Biochemist: The target is the rhodanese domain of human dual specificity protein phosphatase 7: GGASLLLLDCRPHELFESSHIETAINLAIPGLMLRRLRKGNLPIRSIIPNHADKERFATRCKAATVLLYDEATAEWQPEPGAPASVLGLLLQKLRDDGCQAYYLQGGFNKFQTEYSEHCE

The starting binder is a nanobody: QVQLVESGGGLVQPGGSLRLSCAASGRIEDIIALNWVRQPPGKGLEWVSGILFIFGYKTYADSVEGRFTIIRDNDKKMVYLQMTSLKTEDTAVYYCAKGGPLIGGGGFDYEGQGTQVTVSS

Computed backbone of the complex, before any changes:
Amino acid sequence: GGASLLLLDCRPHELFESSHIETAINLAIPGLMLRRLRKGNLPIRSIIPNHADKERFATRCKAATVLLYDEATAEWQPEPGAPASVLGLLLQKLRDDGCQAYYLQGGFNKFQTEYSEHCE
Amino acid sequence: QVQLVESGGGLVQPGGSLRLSCAASGRIEDIIALNWVRQPPGKGLEWVSGILFIFGYKTYADSVEGRFTIIRDNDKKMVYLQMTSLKTEDTAVYYCAKGGPLIGGGGFDYEGQGTQVTVSS
């Protein structure tokens, strides 16, 4: 019982394969799909390439806290007129889909520096 | 529903120490992350420190790093803020909160009255 955590790594696949936070699901968005994401018509599960991870996300995403991270974003402050970051677009899409979504302050770089024992 | 109750504040001289406590009533296992935030007199809320429970991942505001330590007591289901080398600018009401800037993209979710820390000579 109780809340669970889903970690989503939105870094490129090569960086994810090199190292990532244990249990994380990679959301490696191809550049061609960014336009669909900006328009809000890209289902999040469709960009999870691993089948088991896709199912884990699909069954748990509404009940869990969803925590995104990229390489190094420390503070996300949407600015009027500025292009939205990939992390910001994903965060908004997850929230529009009804998930409790947040991001890890400082990204993978900060986490790895202090907590490398939880990286794989 | 989890309610968070702060305690341990007081009056202390500059350079002194205090340990604040955050007790959760109810299902503390439903909390993914806890944060300490503070409200200095006449100012808005300021994030101080946070901990992500699943990994014990701790972060601190630049203004308190090296002086404050966030501590989790698994046996008592408590989170503490150990404050040392206190300065007058640390004077504030301190709250523990769910969500917020440790895991960014949301506001603070606090329900307690907070605990007053006053640093004065």

Where does it sit?

Structural biologist: Numbering each chain sequentially, binder F55 nestles among target L7, I21, E22, F111 and H118, and binder Y57 lies against target L104, F111 and Y115. Binder I32, L52 and I54 cover target A3, L5, T65 and L67, while the binder's CDR3 loop makes backbone hydrogen bonds to target R95, Y103 and Q105. Structures and outcomes alike are computed rather than measured, with each effect drawn from comparing predicted interfaces.

Biochemist: Would T59D with L102H give me a better binder?

Structural biologist: No, it is predicted to be probably worse. Binder T59 rests on target K110, and binder L102 pairs its backbone with target Q105. The variant cannot be placed reliably, so the cause is unclear.

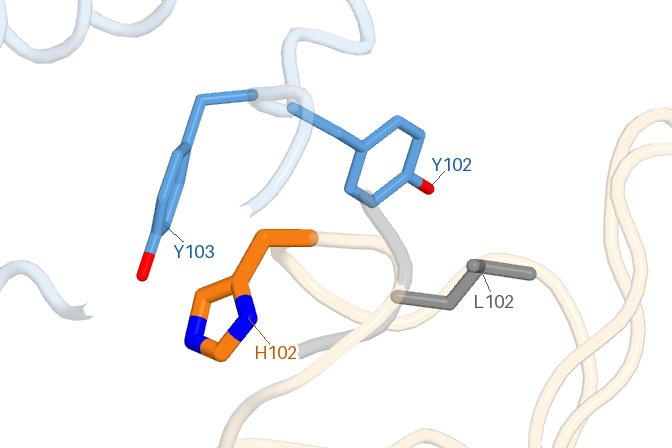
L102H near target Y102 and Y103, with the old binder overlaid on the new pose, the old side chain gray, the new orange and target residues blue. Throughout, dashed lines are the polar contacts of just the one model drawn; the text follows the consensus of the predictions, so the two can differ.

Biochemist: Does the R27Q, I32A, G104E design bind more tightly than the baseline?

Structural biologist: No, predicted binding is essentially unchanged. Originally, binder R27 has no stable partner, I32 touches target A3 and T65, and G104 bonds to the backbone of target Y103. The new contacts are uncertain.

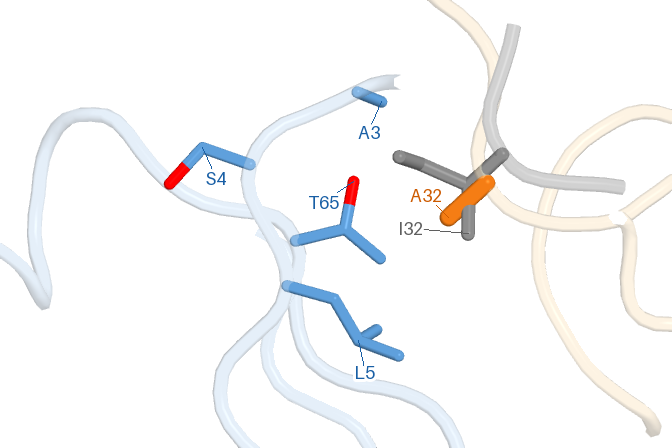
I32A beside target A3, S4, L5 and T65.

Biochemist: What's the verdict on I32V, P101S and I103V?

Structural biologist: Probably unfavourable, with weaker predicted binding. Both isoleucines shrink, including binder I103, which covers target L67 and Y102, while P101 only grazes target Q105. Without a dependable pose, I cannot blame any one substitution.

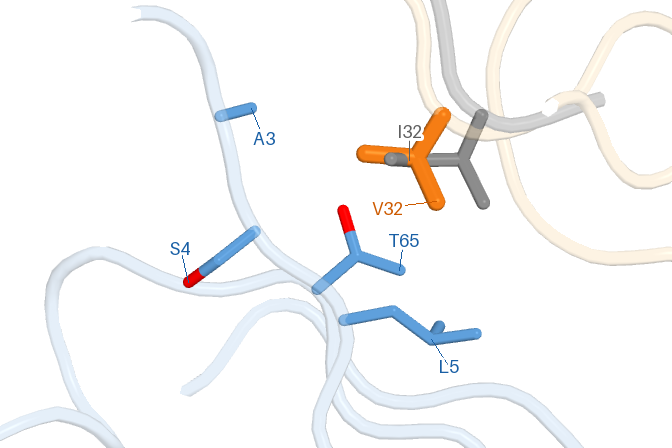
I32V beside target A3, S4, L5 and T65.

Biochemist: Do P101R and G106D impair binding?

Structural biologist: No, modelled binding is left intact. The original residues only brush the target, P101 at Q105 and G106 at R95 and Y102. Where the new charges settle is unresolved.

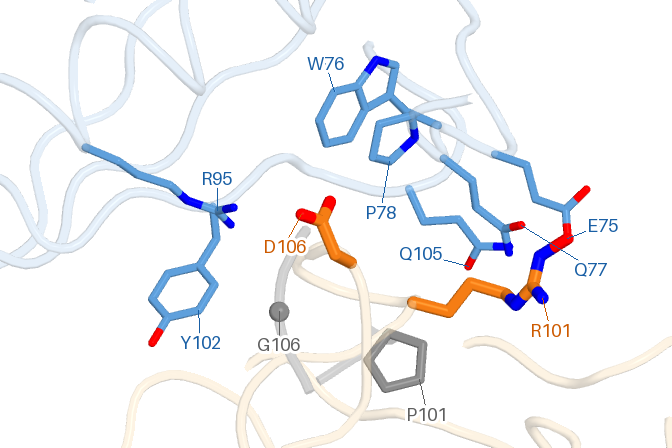
P101R and G106D near target E75, W76, R95, Y102 and Q105.

Biochemist: Does the P101S, L102G, G107D design bind more tightly or more loosely?

Structural biologist: More tightly in the prediction, so it becomes the baseline. Binder D107 forms a salt bridge with target R95, where glycine had no steady contact. The pose shifts: binder W47 meets target Q105, S101 skims target Y103 to Q105, and binder positions 102 and 104 lose their backbone pairing. Replacing proline and adding glycine may free the loop, but no substitution is isolated.

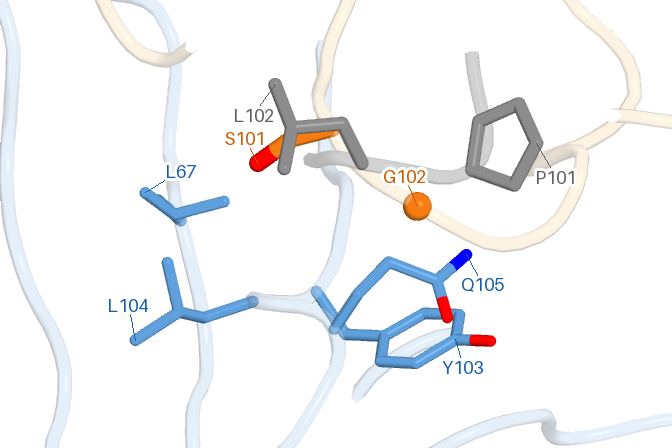
P101S and L102G near target L67, Y103, L104 and Q105, with the old binder overlaid on the new pose.

Biochemist: How would binding shift with I103V?

Structural biologist: It is not expected to shift. Binder I103 now only grazes target Y103 and Q105. Valine touches target E75 and makes a backbone hydrogen bond to target Y103, with no net benefit.

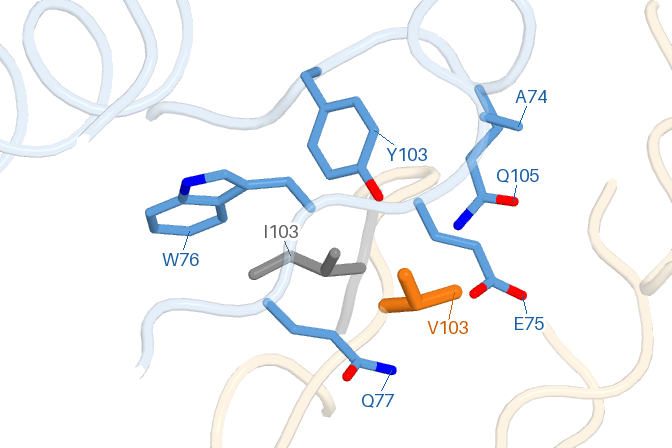
I103V near target E75, W76, Y103 and Q105.

Biochemist: Would I32V alone give me a better binder?

Structural biologist: No, an equivalent one by prediction. Valine keeps the contacts with target A3 and T65, suggesting that isoleucine's extra carbon is dispensable here.

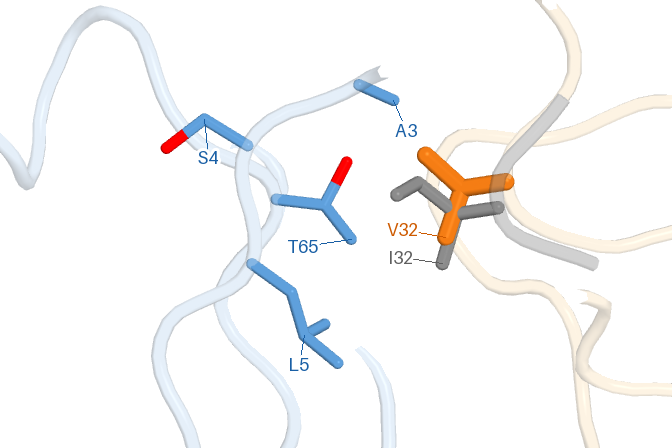
I32V with target A3, S4, L5 and T65.

Biochemist: Does the F55Y, G104P, D107Y design bind more tightly?

Structural biologist: No, computed binding is probably weaker. Binder Y55 keeps target F111 and H118 and adds Y115, but loses L7, I21 and E22, so its hydroxyl may fit that pocket poorly. Binder Y107 trades the salt bridge for packing against target W76 and R95 and a hydrogen bond to Q92. Binder P104, like the glycine, makes only glancing contact. Any of the three could contribute.

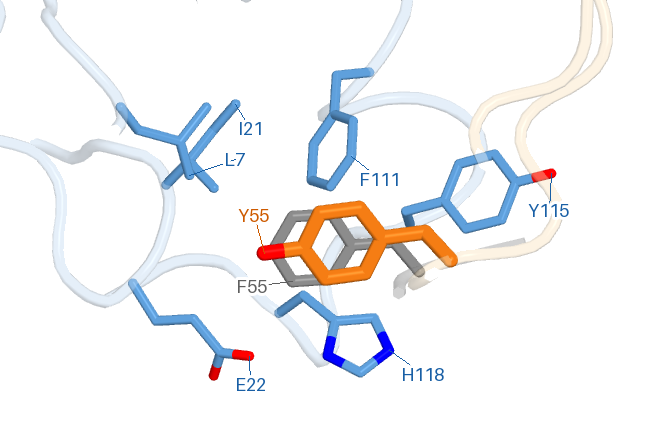
F55Y among target L7, I21, E22, F111, Y115 and H118.

Biochemist: Does I103Y impair binding?

Structural biologist: No, predicted binding holds. The tyrosine replaces light contacts with packing against target Y102 and a backbone bond to target Y103. There seems to be room for a ring, but no reward.

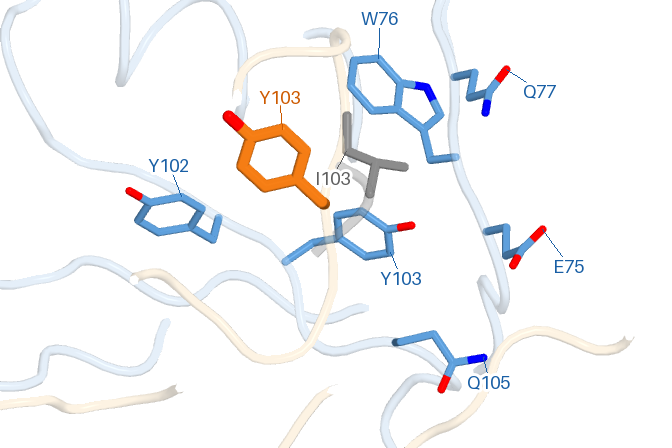
I103Y near target W76, Y102, Y103 and Q105.

Biochemist: Is binding tighter or looser with I103E?

Structural biologist: Looser, as modelled. Like valine, glutamate meets target E75 and bonds through its backbone to target Y103. Since valine is tolerated, repulsion between the two carboxylates is the likely difference.

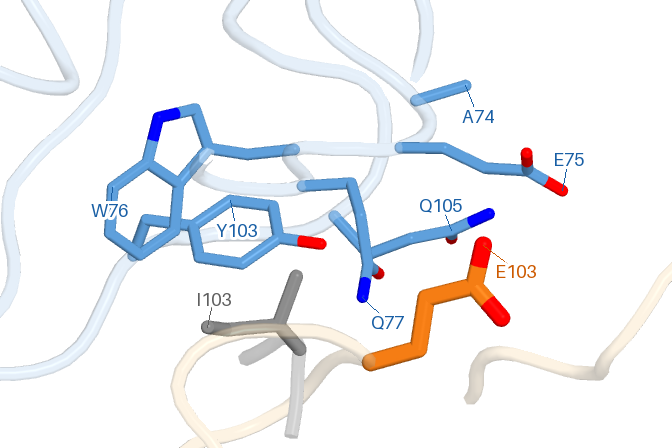
I103E near target E75, W76, Y103 and Q105.

Biochemist: How would binding shift with K58I and I103N?

Structural biologist: It is predicted to weaken. Binder position 58 loses its backbone hydrogen bond to target Y115, perhaps because branched isoleucine alters the local backbone. Binder N103 gains contact with target Y102 and a backbone bond to R95, but is more polar than isoleucine. Either substitution could be responsible.

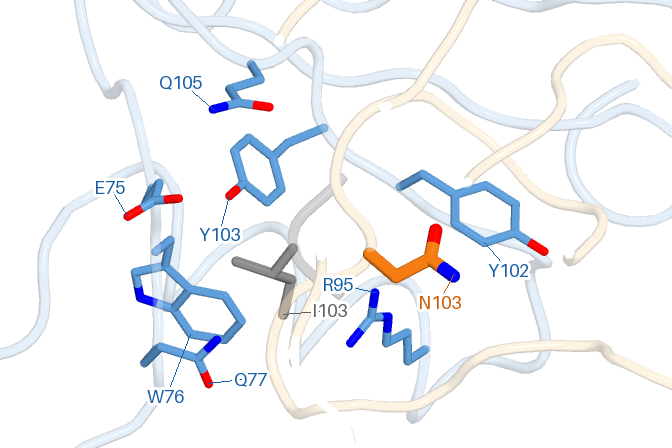
I103N near target E75, R95, Y102 and Y103.

Biochemist: Would combining I32V and I103V give me a better binder?

Structural biologist: No, the prediction is an equivalent binder. Binder V32 keeps target T65 but loses A3, while V103 settles against target L67 and Y102 and pairs backbones with target Y103. These changes may offset each other.

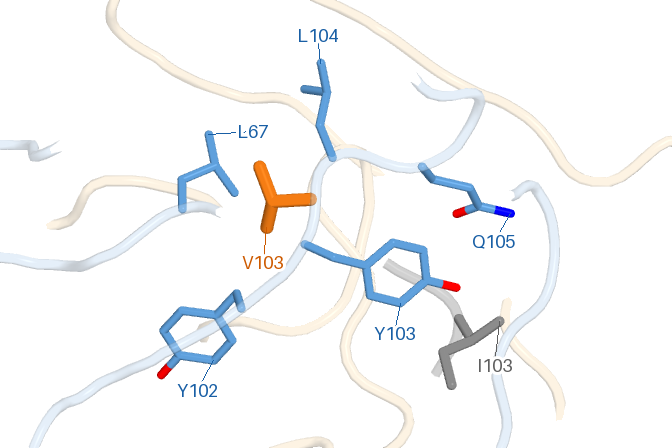
I103V near target L67, Y102 and Y103, with the old binder overlaid on the new pose.

Biochemist: Does the D107V design bind more tightly than the baseline?

Structural biologist: No, computed binding is essentially unchanged. The salt bridge to target R95 disappears and valine finds no lasting partner. Either the bridge matters little, or new contacts, such as binder I103 with target L67 and L104, compensate.

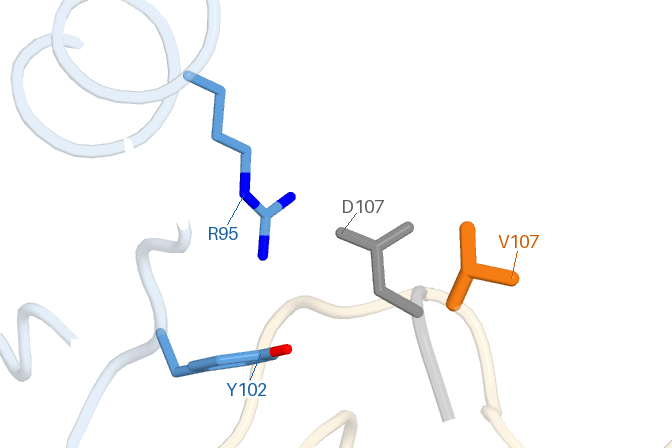
D107V with target R95 and Y102.

Biochemist: What's the verdict on G100F?

Structural biologist: Neutral, with predicted binding unchanged. Glycine only skims target Y102, whereas the ring covers target T65, L67 and Y102. However, binder I32 loses T65 and binder L52 loses L67, so the ring seems to take over surface already in use.

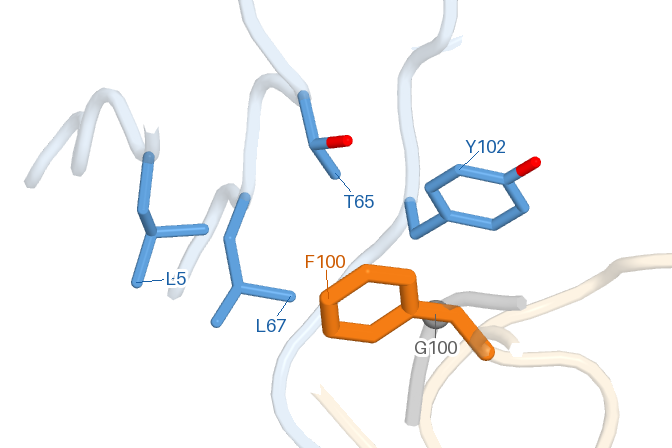
G100F beside target L5, T65, L67 and Y102.

Biochemist: Do G56M, G99V and D107Q impair binding?

Structural biologist: No, it is expected to stay intact. Binder M56 retains glycine's backbone bond to target Y115, V99 makes firmer contact with target Y102, and Q107 gives up the salt bridge to target R95. Again the design tolerates losing that charge.

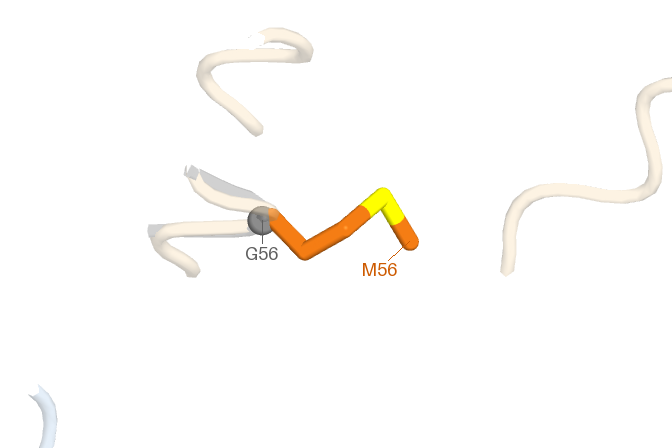
G56M, with no target residue close enough to be drawn.

Biochemist: Is binding tighter or looser with I32V and A33G?

Structural biologist: Tighter by prediction, and both join the baseline. Binder V32 keeps target T65 and swaps A3 for L5, while position 33 has no steady contact before or after. New hydrogen bonds link binder E29, S101 and G105 to the backbones of target A3, Q105 and W76, respectively. Because I32V alone is neutral, A33G appears to matter, perhaps by letting its neighbours settle differently, though it may need the valine.

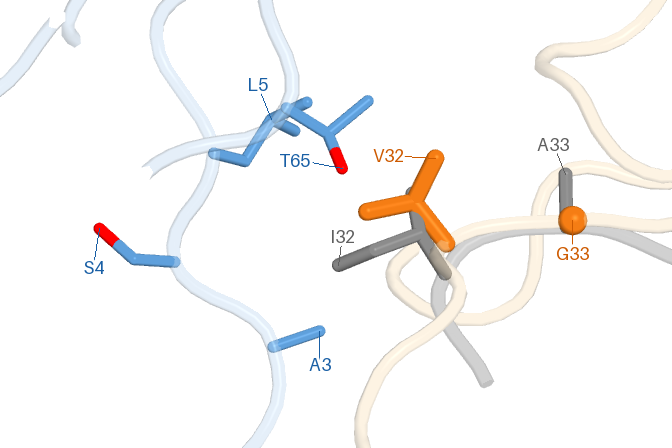
I32V and A33G near target A3, S4, L5 and T65.

Biochemist: How would binding shift with E29W, I31R and I54V?

Structural biologist: It is predicted to weaken greatly. Binder W29 loses the backbone pairing with target A3. Binder R31, where isoleucine only brushed target A3, now lies against it and bonds to target T65 and Q100, while V54 keeps target L5. The pose shifts and binder V32 leaves target L5 and T65, so the larger side chains may be prying this edge out of position.

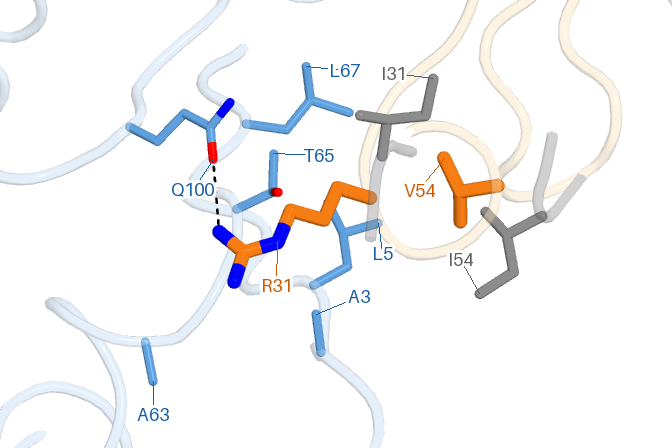
I31R and I54V near target A3, L5, T65 and Q100.

Biochemist: Would F55E, K98W and G99W strengthen or weaken binding?

Structural biologist: They would weaken it greatly, in the prediction. Glutamate replaces the ring in a largely hydrophobic target pocket, and bulky tryptophans replace residues that only graze target Y102. Either could be costly, but there is no trustworthy pose to tell.

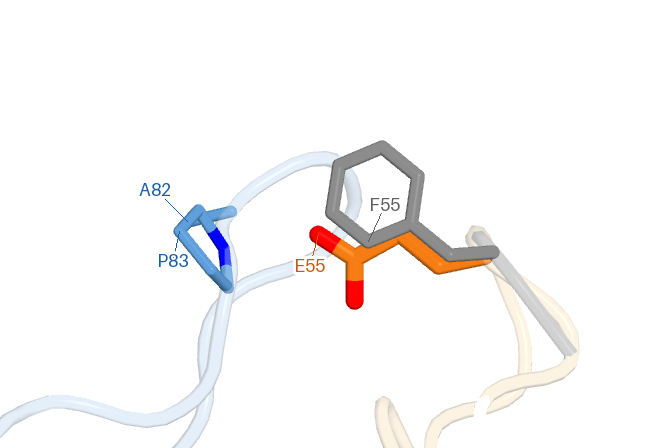
F55E with target A82 and P83, with the old binder overlaid on the new pose.

Biochemist: Would G104F give me a better binder than I have now?

Structural biologist: Yes, a better predicted binder, and it becomes the baseline. Glycine makes only light contacts, whereas phenylalanine lies against target L104 and bonds through its backbone to target Q105. The pose shifts: binder G100 bonds to target R95 and S101 engages target W76 and Y103, although binder W47 and Y57 lose contacts with target Q105. The ring plausibly anchors the loop on a hydrophobic patch.

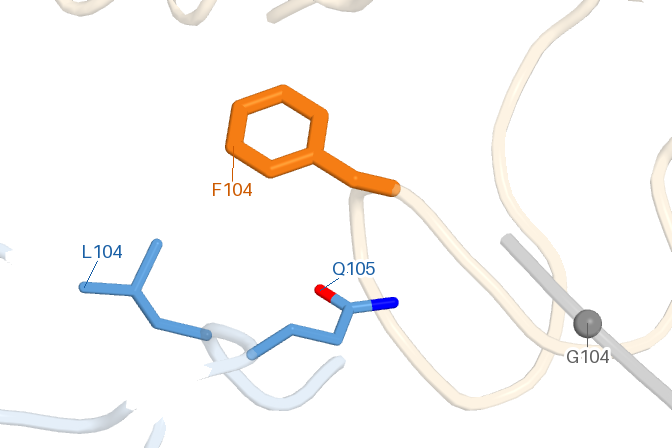
G104F beside target L104 and Q105, with the old binder overlaid on the new pose.

Biochemist: Which design is best overall?

Structural biologist: The one carrying I32V, A33G, P101S, L102G, G104F and G107D: QVQLVESGGGLVQPGGSLRLSCAASGRIEDIVGLNWVRQPPGKGLEWVSGILFIFGYKTYADSVEGRFTIIRDNDKKMVYLQMTSLKTEDTAVYYCAKGGSGIFGGDFDYEGQGTQVTVSS

It is predicted to bind far better than the start, with moderate confidence in its interface.

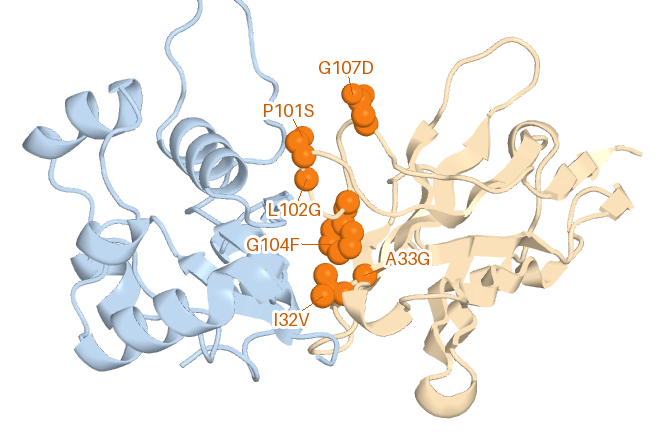
The whole final complex, with the target pale blue, the binder pale orange and side chains that differ from the start as orange spheres.

Biochemist: What does this target want from a binder?

Structural biologist: The predictions favour hydrophobic packing framed by backbone hydrogen bonds. Keep binder F55 in the pocket around target L7, I21 and F111, binder Y57 against target F111 and Y115, and the backbone bonds from binder positions 56 and 58 to target Y115. Aliphatic binder V32 and L52 cover target L5, T65 and L67, with glycine favoured at binder position 33 and E29 pairing with target A3.

In CDR3, they favour phenylalanine at 104 against target L104, in a loop with small residues at 101 and 102 whose backbone reaches target R95, Y103 and Q105. Binder position 103 accepts isoleucine, valine or tyrosine, and 107 need not be charged, at least in the earlier pose.

Avoid glutamate at binder position 103, near target E75. Be wary too of replacing binder F55 or K58, or adding bulk at 29, 31, 98 and 99, though those warnings rest on combined substitutions.